# Editing a minibinder against a Micromonosporaceae flavoprotein

The starting design is a 63-residue helical minibinder directed at a flavoprotein from Micromonosporaceae. Every structure and binding outcome described here is computed rather than measured.

Target sequence: MPVVALIVCGAPLARRVGDMAHALVEAGWHTQVVGTPMAIDWVDPAMQSALDIRFDFRAPAQQRVRTDIDALIICPATFNTANKIAAGIADNYAVSLACESIGQGLPVVMAPMVNNKLWGHFKWESTLAALTQAGVRLLDIQTGKPGTDPVESGSGKAVVSRFDPSWLPNALMHARN

Starting design: SLTPEEERELYRRFKKVYEKRRDKYAFLSKPGLSVEEIFEKLKGSSLLRSIIKSGEEEARREQ

A model of the two together, with the target as the first chain:
């Protein structure tokens, strides 16, 4: 059974991590869940515990070999996390795993949840271009189709409510082809 | 909120699905967690409802 890592970042869609993990499991993936530090406040503590969500590096005196994964999903991806990955900044466990996965040539799907104001930042277009040139497949959280569009400020609740978790395993299926 | 009777029935439904499909839900199984402990963490969540729904739909198709 193939292994996927699901990274949740600090945006409202992160609270649906249970639904996302369930969709991946139903599609035949062993699923590991990872969070960026900013994701902590979006996911209920009981859900964090039940999914054994990892947010940080192991202590230096405690080493363990990472479990090999076959694919990676970053959903939701924040402006901050997408820029860090594109710039090669691996300063937390989640972005380190993402950078390694890209470097290994694994299937990587990224679903940005970025508001229209941040979308206007002069680095954003080059960040998306760098990621797609590196083989990252973008997934639109509003349509489930390839690509990405800004999320209008104030529409986050509706976007989260309308999101279809089955879009994730579908995107992985196409990324592997 | 659930009455005690509703919670016991919800637990019974969850346990039946979880134990039948245990390999599928390995991501919920920290070493040493019982099915009861997992239920207590997930009760009230959309994840629990989705697990029950998917497992019961599978069981109906097998009949």
């Amino acid at each position: 059974m193939p292994v996927v890592a699901l990274i949740v970042c600090g945006a409202p869609l992160a609270r649906r991590v249970g639904d996302m993990a369930h969709a991946l499991v139903e599609a035949g993936w062993h699923t590991q869940v990872v969070g960026t530090p900013m994701a902590i406040d979006w996911v209920d503590p009981a859900m964090q515990s039940a999914l054994d969500i990892r947010f940080d590096f192991r202590a230096p005196a405690q080493q363990r070999v990472r479990t090999d994964i076959d694919a990676l999903i970053i959903c939701p991806a924040t402006f901050n996390t997408a820029n860090k990955i594109a710039a090669g900044i691996a300063d937390n466990y989640a972005v380190s795993l993402a950078c390694e996965s890209i470097g290994q040539g694994l299937p990587v799907v990224m679903a940005p949840m970025v508001n229209n104001k941040l979308w206007g930042h002069f680095k954003w277009e080059s960040t998306l271009a760098a990621l797609t040139q590196a083989g990252v497949r973008l997934l639109d959280i509003q349509t489930g189709k390839p690509g990405t569009d800004p999320v209008e400020s104030g529409s986050g609740k509706a976007v989260v409510s309308r999101f279809d978790p089955s879009w994730l395993p579908n995107a992985l299926m196409h990324a592997r082809n | 909120s659930l009455t005690p009777e509703e919670e016991r029935e919800l637990y019974r439904r969850f346990k039946k699905v979880y134990e039948k499909r245990r390999d599928k839900y390995a991501f919920l199984s920290k070493p040493g967690l019982s099915v009861e402990e997992i239920f207590e963490k997930l009760k009230g969540s959309s994840l629990l409802r989705s697990i029950i729904k998917s497992g019961e739909e599978e069981a109906r198709r097998e009949q």

The binder lies across two helical stretches of the target, around H22 and A50. From its first helix, K24, Y25 and F27 rest on target V25, while R21 forms a salt bridge with target E26. From the second, K41 and L42 cover target A50. From the third, L47 sits against target G18, H22 and M47, with S46, S50 and S54 hydrogen-bonding to target D19 or H22.

## R21K

As for R21K, the binder is predicted to bind about as well as before. The shorter lysine loses the salt bridge to target E26, but binder K24 forms one instead, which may compensate. The starting design remains the best so far.

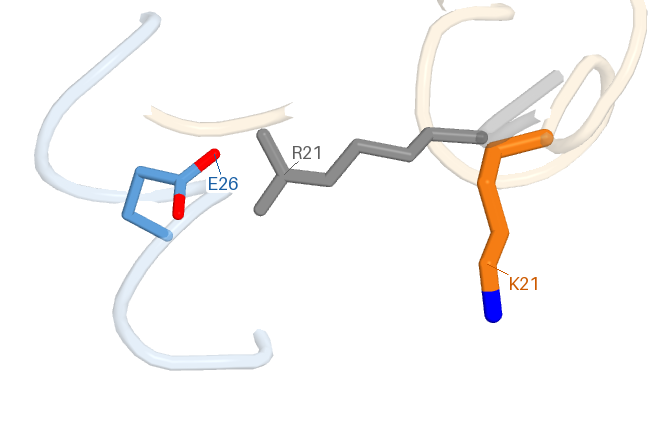
R21K beside target E26, with the old side chain gray, the new one orange and target residues blue. In every panel, a dashed line is a polar contact in that particular model; the discussion ignores those that don't recur across predictions.

## L47V

As a result of L47V, predicted affinity decreases, and the edit is dropped. Leucine fits against target G18, H22 and M47, whereas the valine variant cannot be placed with confidence. Valine is shorter and less suited to helices, so it may fill this site poorly.

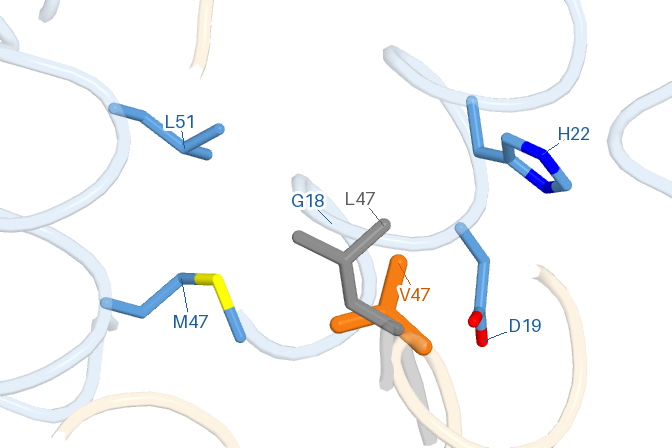
L47V with target G18, D19, H22, M47 and L51.

## S45T

S45T greatly strengthens the modelled interaction with the target. Serine in this binder loop only grazes target M47, while threonine packs against both A46 and M47. The added methyl group probably supplies useful nonpolar surface while preserving the hydroxyl. This variant becomes the best design so far.

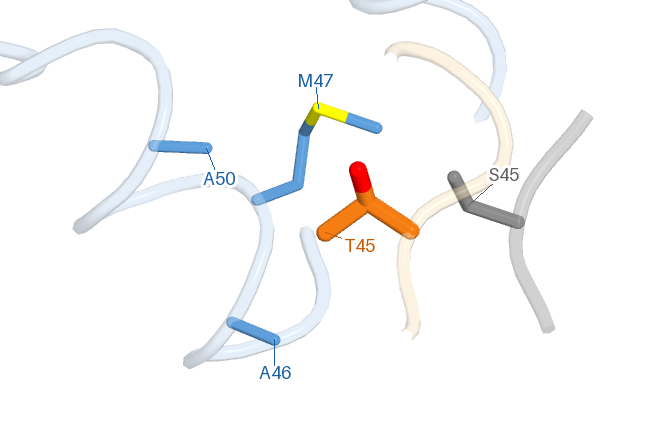
S45T with target A46, M47 and A50.

## S46W + S50K

With S46W + S50K, affinity will probably fall sharply. Binder S46 lies lightly against target D19 and M47, and S50 sits on target H22. With both enlarged, no reliable binding arrangement emerges. Crowding is plausible, but the two effects cannot be separated, and neither edit is kept.

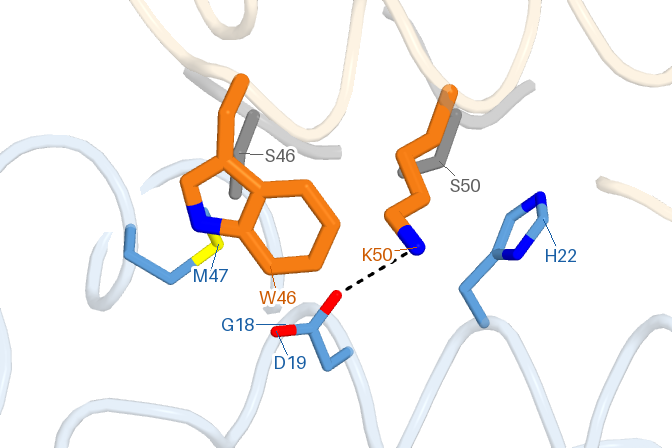
S46W + S50K with target G18, D19, H22 and M47.

## S50R

As for S50R, the binder ends up binding worse in the prediction. Arginine retains the contacts with target H22 and adds a salt bridge to D19, but brings its positive charge close to target R16. Binder K41 and L42 also lose their packing on target A50. These costs seem to outweigh the gain, so serine stays.

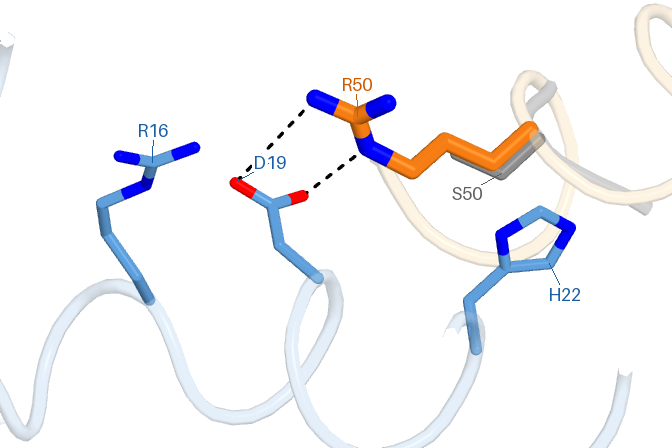
S50R with target R16, D19 and H22.

## K24R + F27W

As a result of K24R + F27W, computed affinity decreases. Binder R24 exchanges lysine's hydrogen bonds to the target backbone for a salt bridge with E26. The larger W27 keeps target V25 but trades T31 for L51, and binder S54 loses its hydrogen bond to target E26. Either edit could be responsible, and both are discarded.

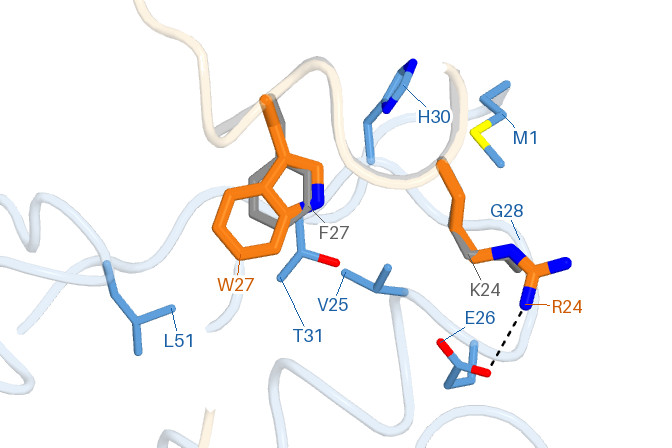
K24R + F27W with target M1, V25, E26, G28, H30, T31 and L51.

## R21Y

R21Y severely weakens the predicted interaction and is not kept. Tyrosine cannot reproduce arginine's salt bridge with target E26, and the binder's position becomes uncertain. Lysine loses that bridge without penalty, so the bulky ring may be the problem, though the contacts do not establish this.

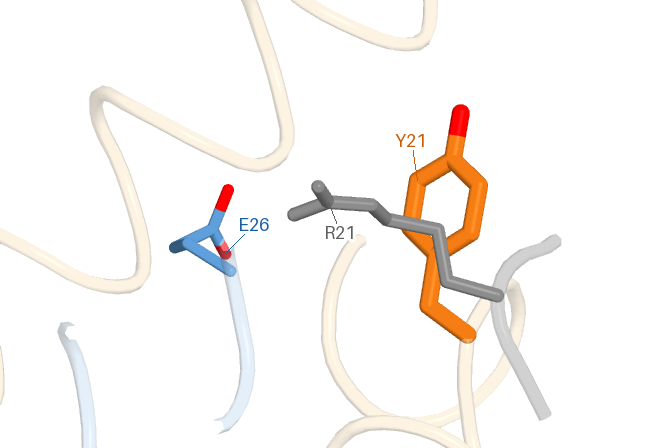
R21Y beside target E26.

## F27M

In the event of F27M, affinity will probably stay put. Phenylalanine packs on target V25 and T31, and methionine retains only T31. A flexible nonpolar chain appears to be an adequate substitute for the ring, but the best design so far is unchanged.

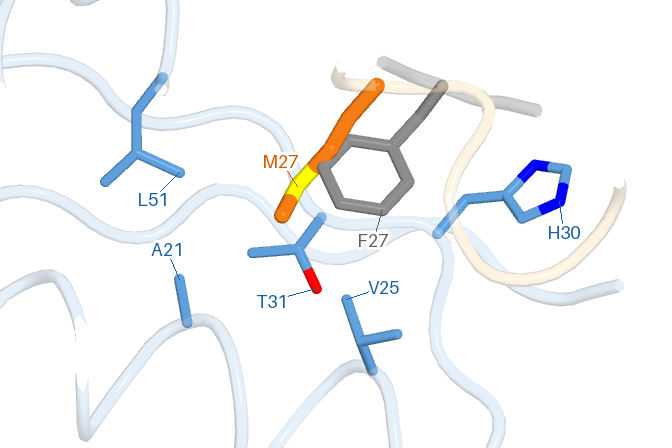
F27M with target A21, V25, H30, T31 and L51.

## F27S

As for F27S, the binder is expected to bind far worse, and the edit is rejected. Phenylalanine's packing on target V25 and T31 gives way to a complex that cannot be modelled confidently. Given the methionine result, this position probably needs more bulk than serine offers.

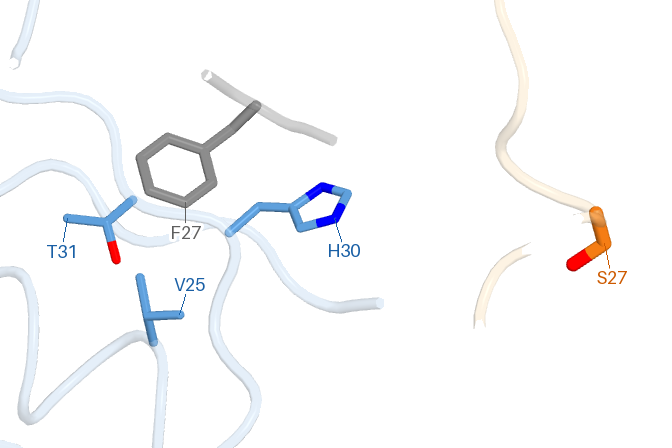
F27S with target V25, H30 and T31.

## T45V + S46V

As a result of T45V + S46V, predicted affinity decreases steeply. Binder T45 rests on target A46 and M47, with S46 near target D19, but the double-valine variant has no dependable placement. Removing both hydroxyls may disturb the turn into the third helix, where such groups often act as a cap. Neither edit is tested alone or retained.

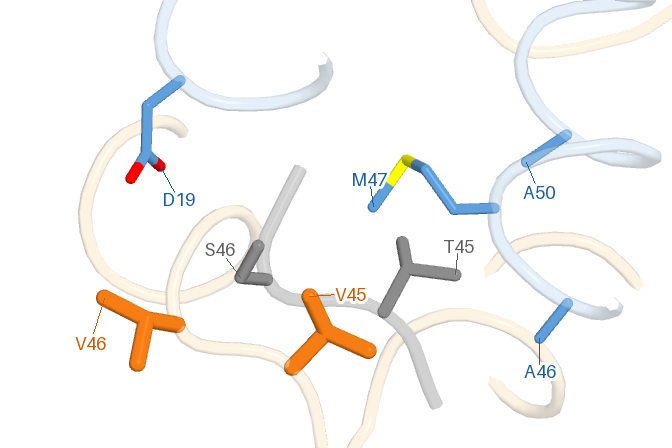
T45V + S46V with target D19, A46, M47 and A50.

## F27H + S29F

F27H + S29F greatly strengthens the computed interaction. Binder H27 leaves target V25, packs on the strand residues H30 and T31, and hydrogen-bonds to the T31 backbone. Binder S29 has no stable contact, whereas F29 covers target A50 and L51. Binder Y25 also gains contacts with target H22, although L47 loses some packing.

A polar ring suits an exposed strand backbone, and phenylalanine suits a nonpolar patch, but the gain cannot be assigned to either alone. Both edits join S45T in the best design so far.

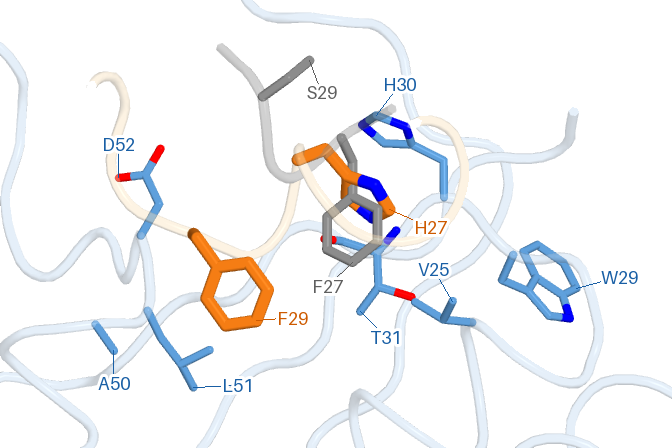
F27H + S29F with target V25, W29, H30, T31, A50, L51 and D52.

## R21N

In the event of R21N, affinity will probably hold. Asparagine gives up the salt bridge to target E26, and binder Y25 leaves target H22. Binder K24 again pairs with target E26, perhaps offsetting the losses. The edit is not carried forward.

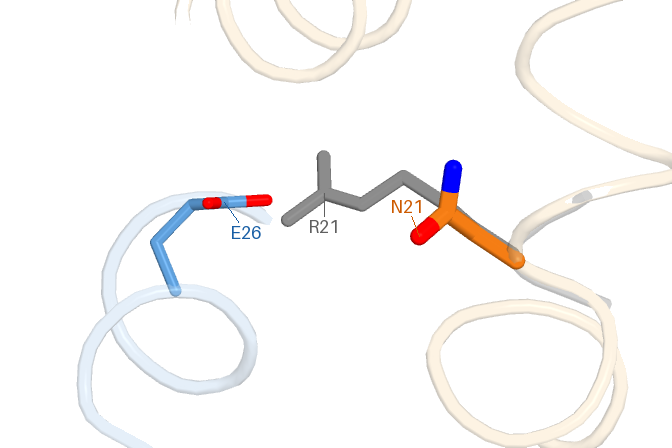
R21N beside target E26.

## K24E + I51L

As for K24E + I51L, predicted binding is about the same. Lysine packs on target V25 and E26, while glutamate only brushes V25. At binder position 51, leucine turns a marginal contact with target H22 into packing. The effects may cancel or both be small, and neither edit is adopted.

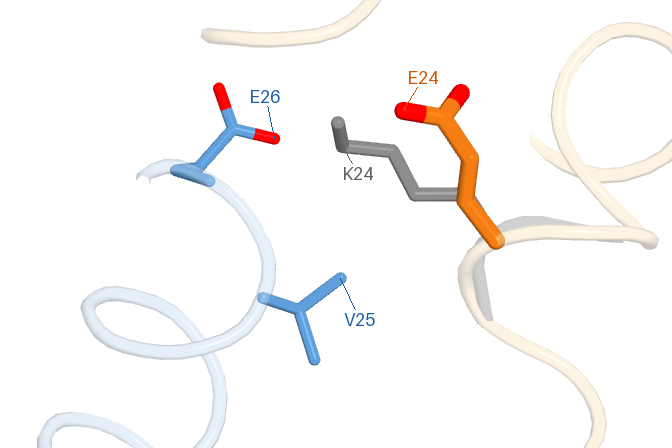
K24E with target V25 and E26.

## R21K with H27, F29 and T45

With R21K in this newer background, computed affinity holds. As with asparagine, the salt bridge to target E26 passes to binder K24, and binder Y25 loses target H22. Arginine stays, although it appears replaceable while a neighbouring lysine can take over.

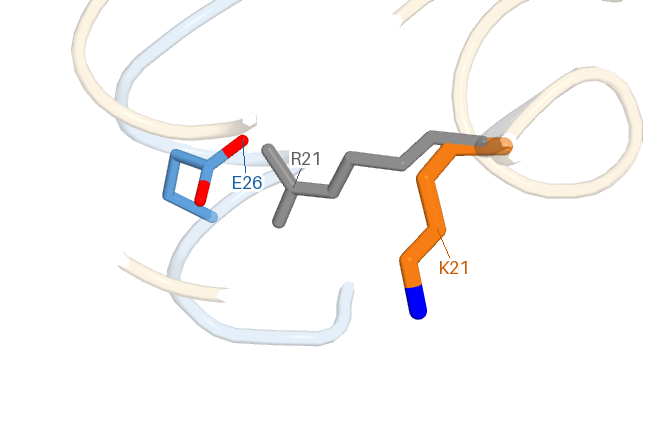
R21K beside target E26.

## P31N

P31N leaves the predicted interaction essentially alone and is set aside. Proline in this binder loop skims target D52, and asparagine skims target Q63 instead. Such marginal contact suggests that the position contributes little.

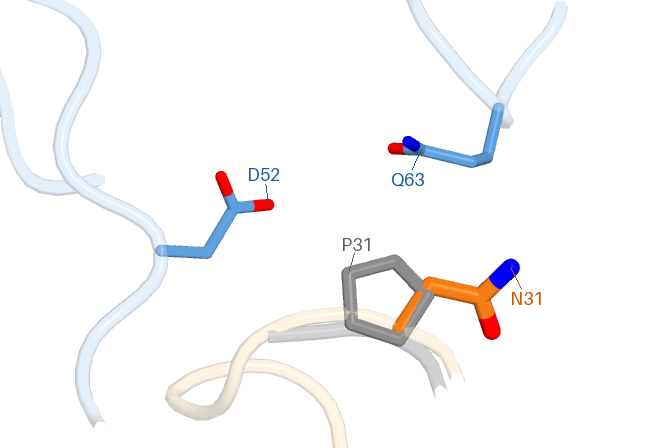
P31N with target D52 and Q63.

## Y25L + S46R

In the event of Y25L + S46R, affinity will probably stay put. Binder L25 loses tyrosine's hydrogen bonds to target H22 and E26, and most of its packing. Binder R46 replaces a hydrogen bond to target D19 with a salt bridge, but approaches the like-charged target R16. Target H22 also loses binder S50 while gaining L47 and I51. Gains and losses may balance, and the pair is not kept.

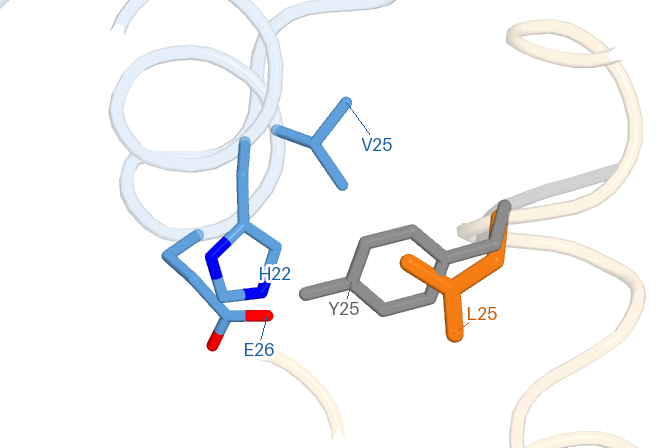
Y25L with target H22, V25 and E26.

## The resulting design

The best design overall carries F27H + S29F + S45T. It is predicted to bind far better than the starting design, with a confidently modelled interface.

Final design: SLTPEEERELYRRFKKVYEKRRDKYAHLFKPGLSVEEIFEKLKGTSLLRSIIKSGEEEARREQ

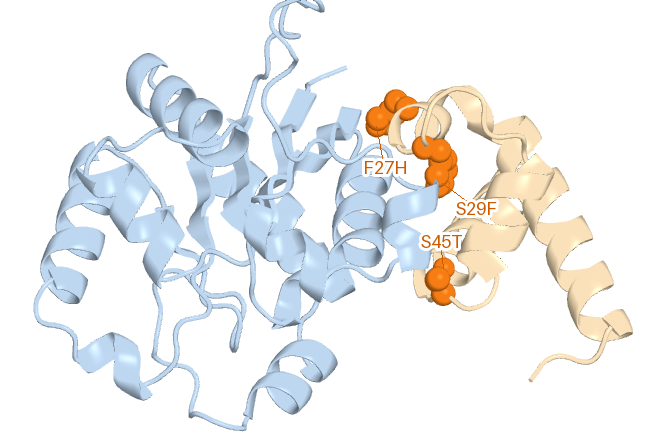
The final complex, with the target pale blue, the binder pale orange and side chains that differ from the start as orange spheres.

## What the target wants from a binder

The predictions favor close packing over the target's nonpolar surface. Binder T45 and L47, together with L42, cover target M47, with threonine preferred to serine at 45 and leucine to valine at 47. Binder position 27 needs a substantial side chain against target T31. The best combination pairs histidine there with phenylalanine at 29, over target A50 and L51.

Around target D19, H22 and E26, the models retain hydrogen bonds from binder Y25, S46, S50 and S54, plus a salt bridge from R21 or K24. New salt bridges bring no predicted improvement in these variants, and arginines that reach target D19 also meet R16.

The predictions argue against tyrosine at binder position 21, serine at 27, valine at 47 and arginine at 50. They also disfavor K24R + F27W, S46W + S50K and T45V + S46V, although these are judged only as pairs.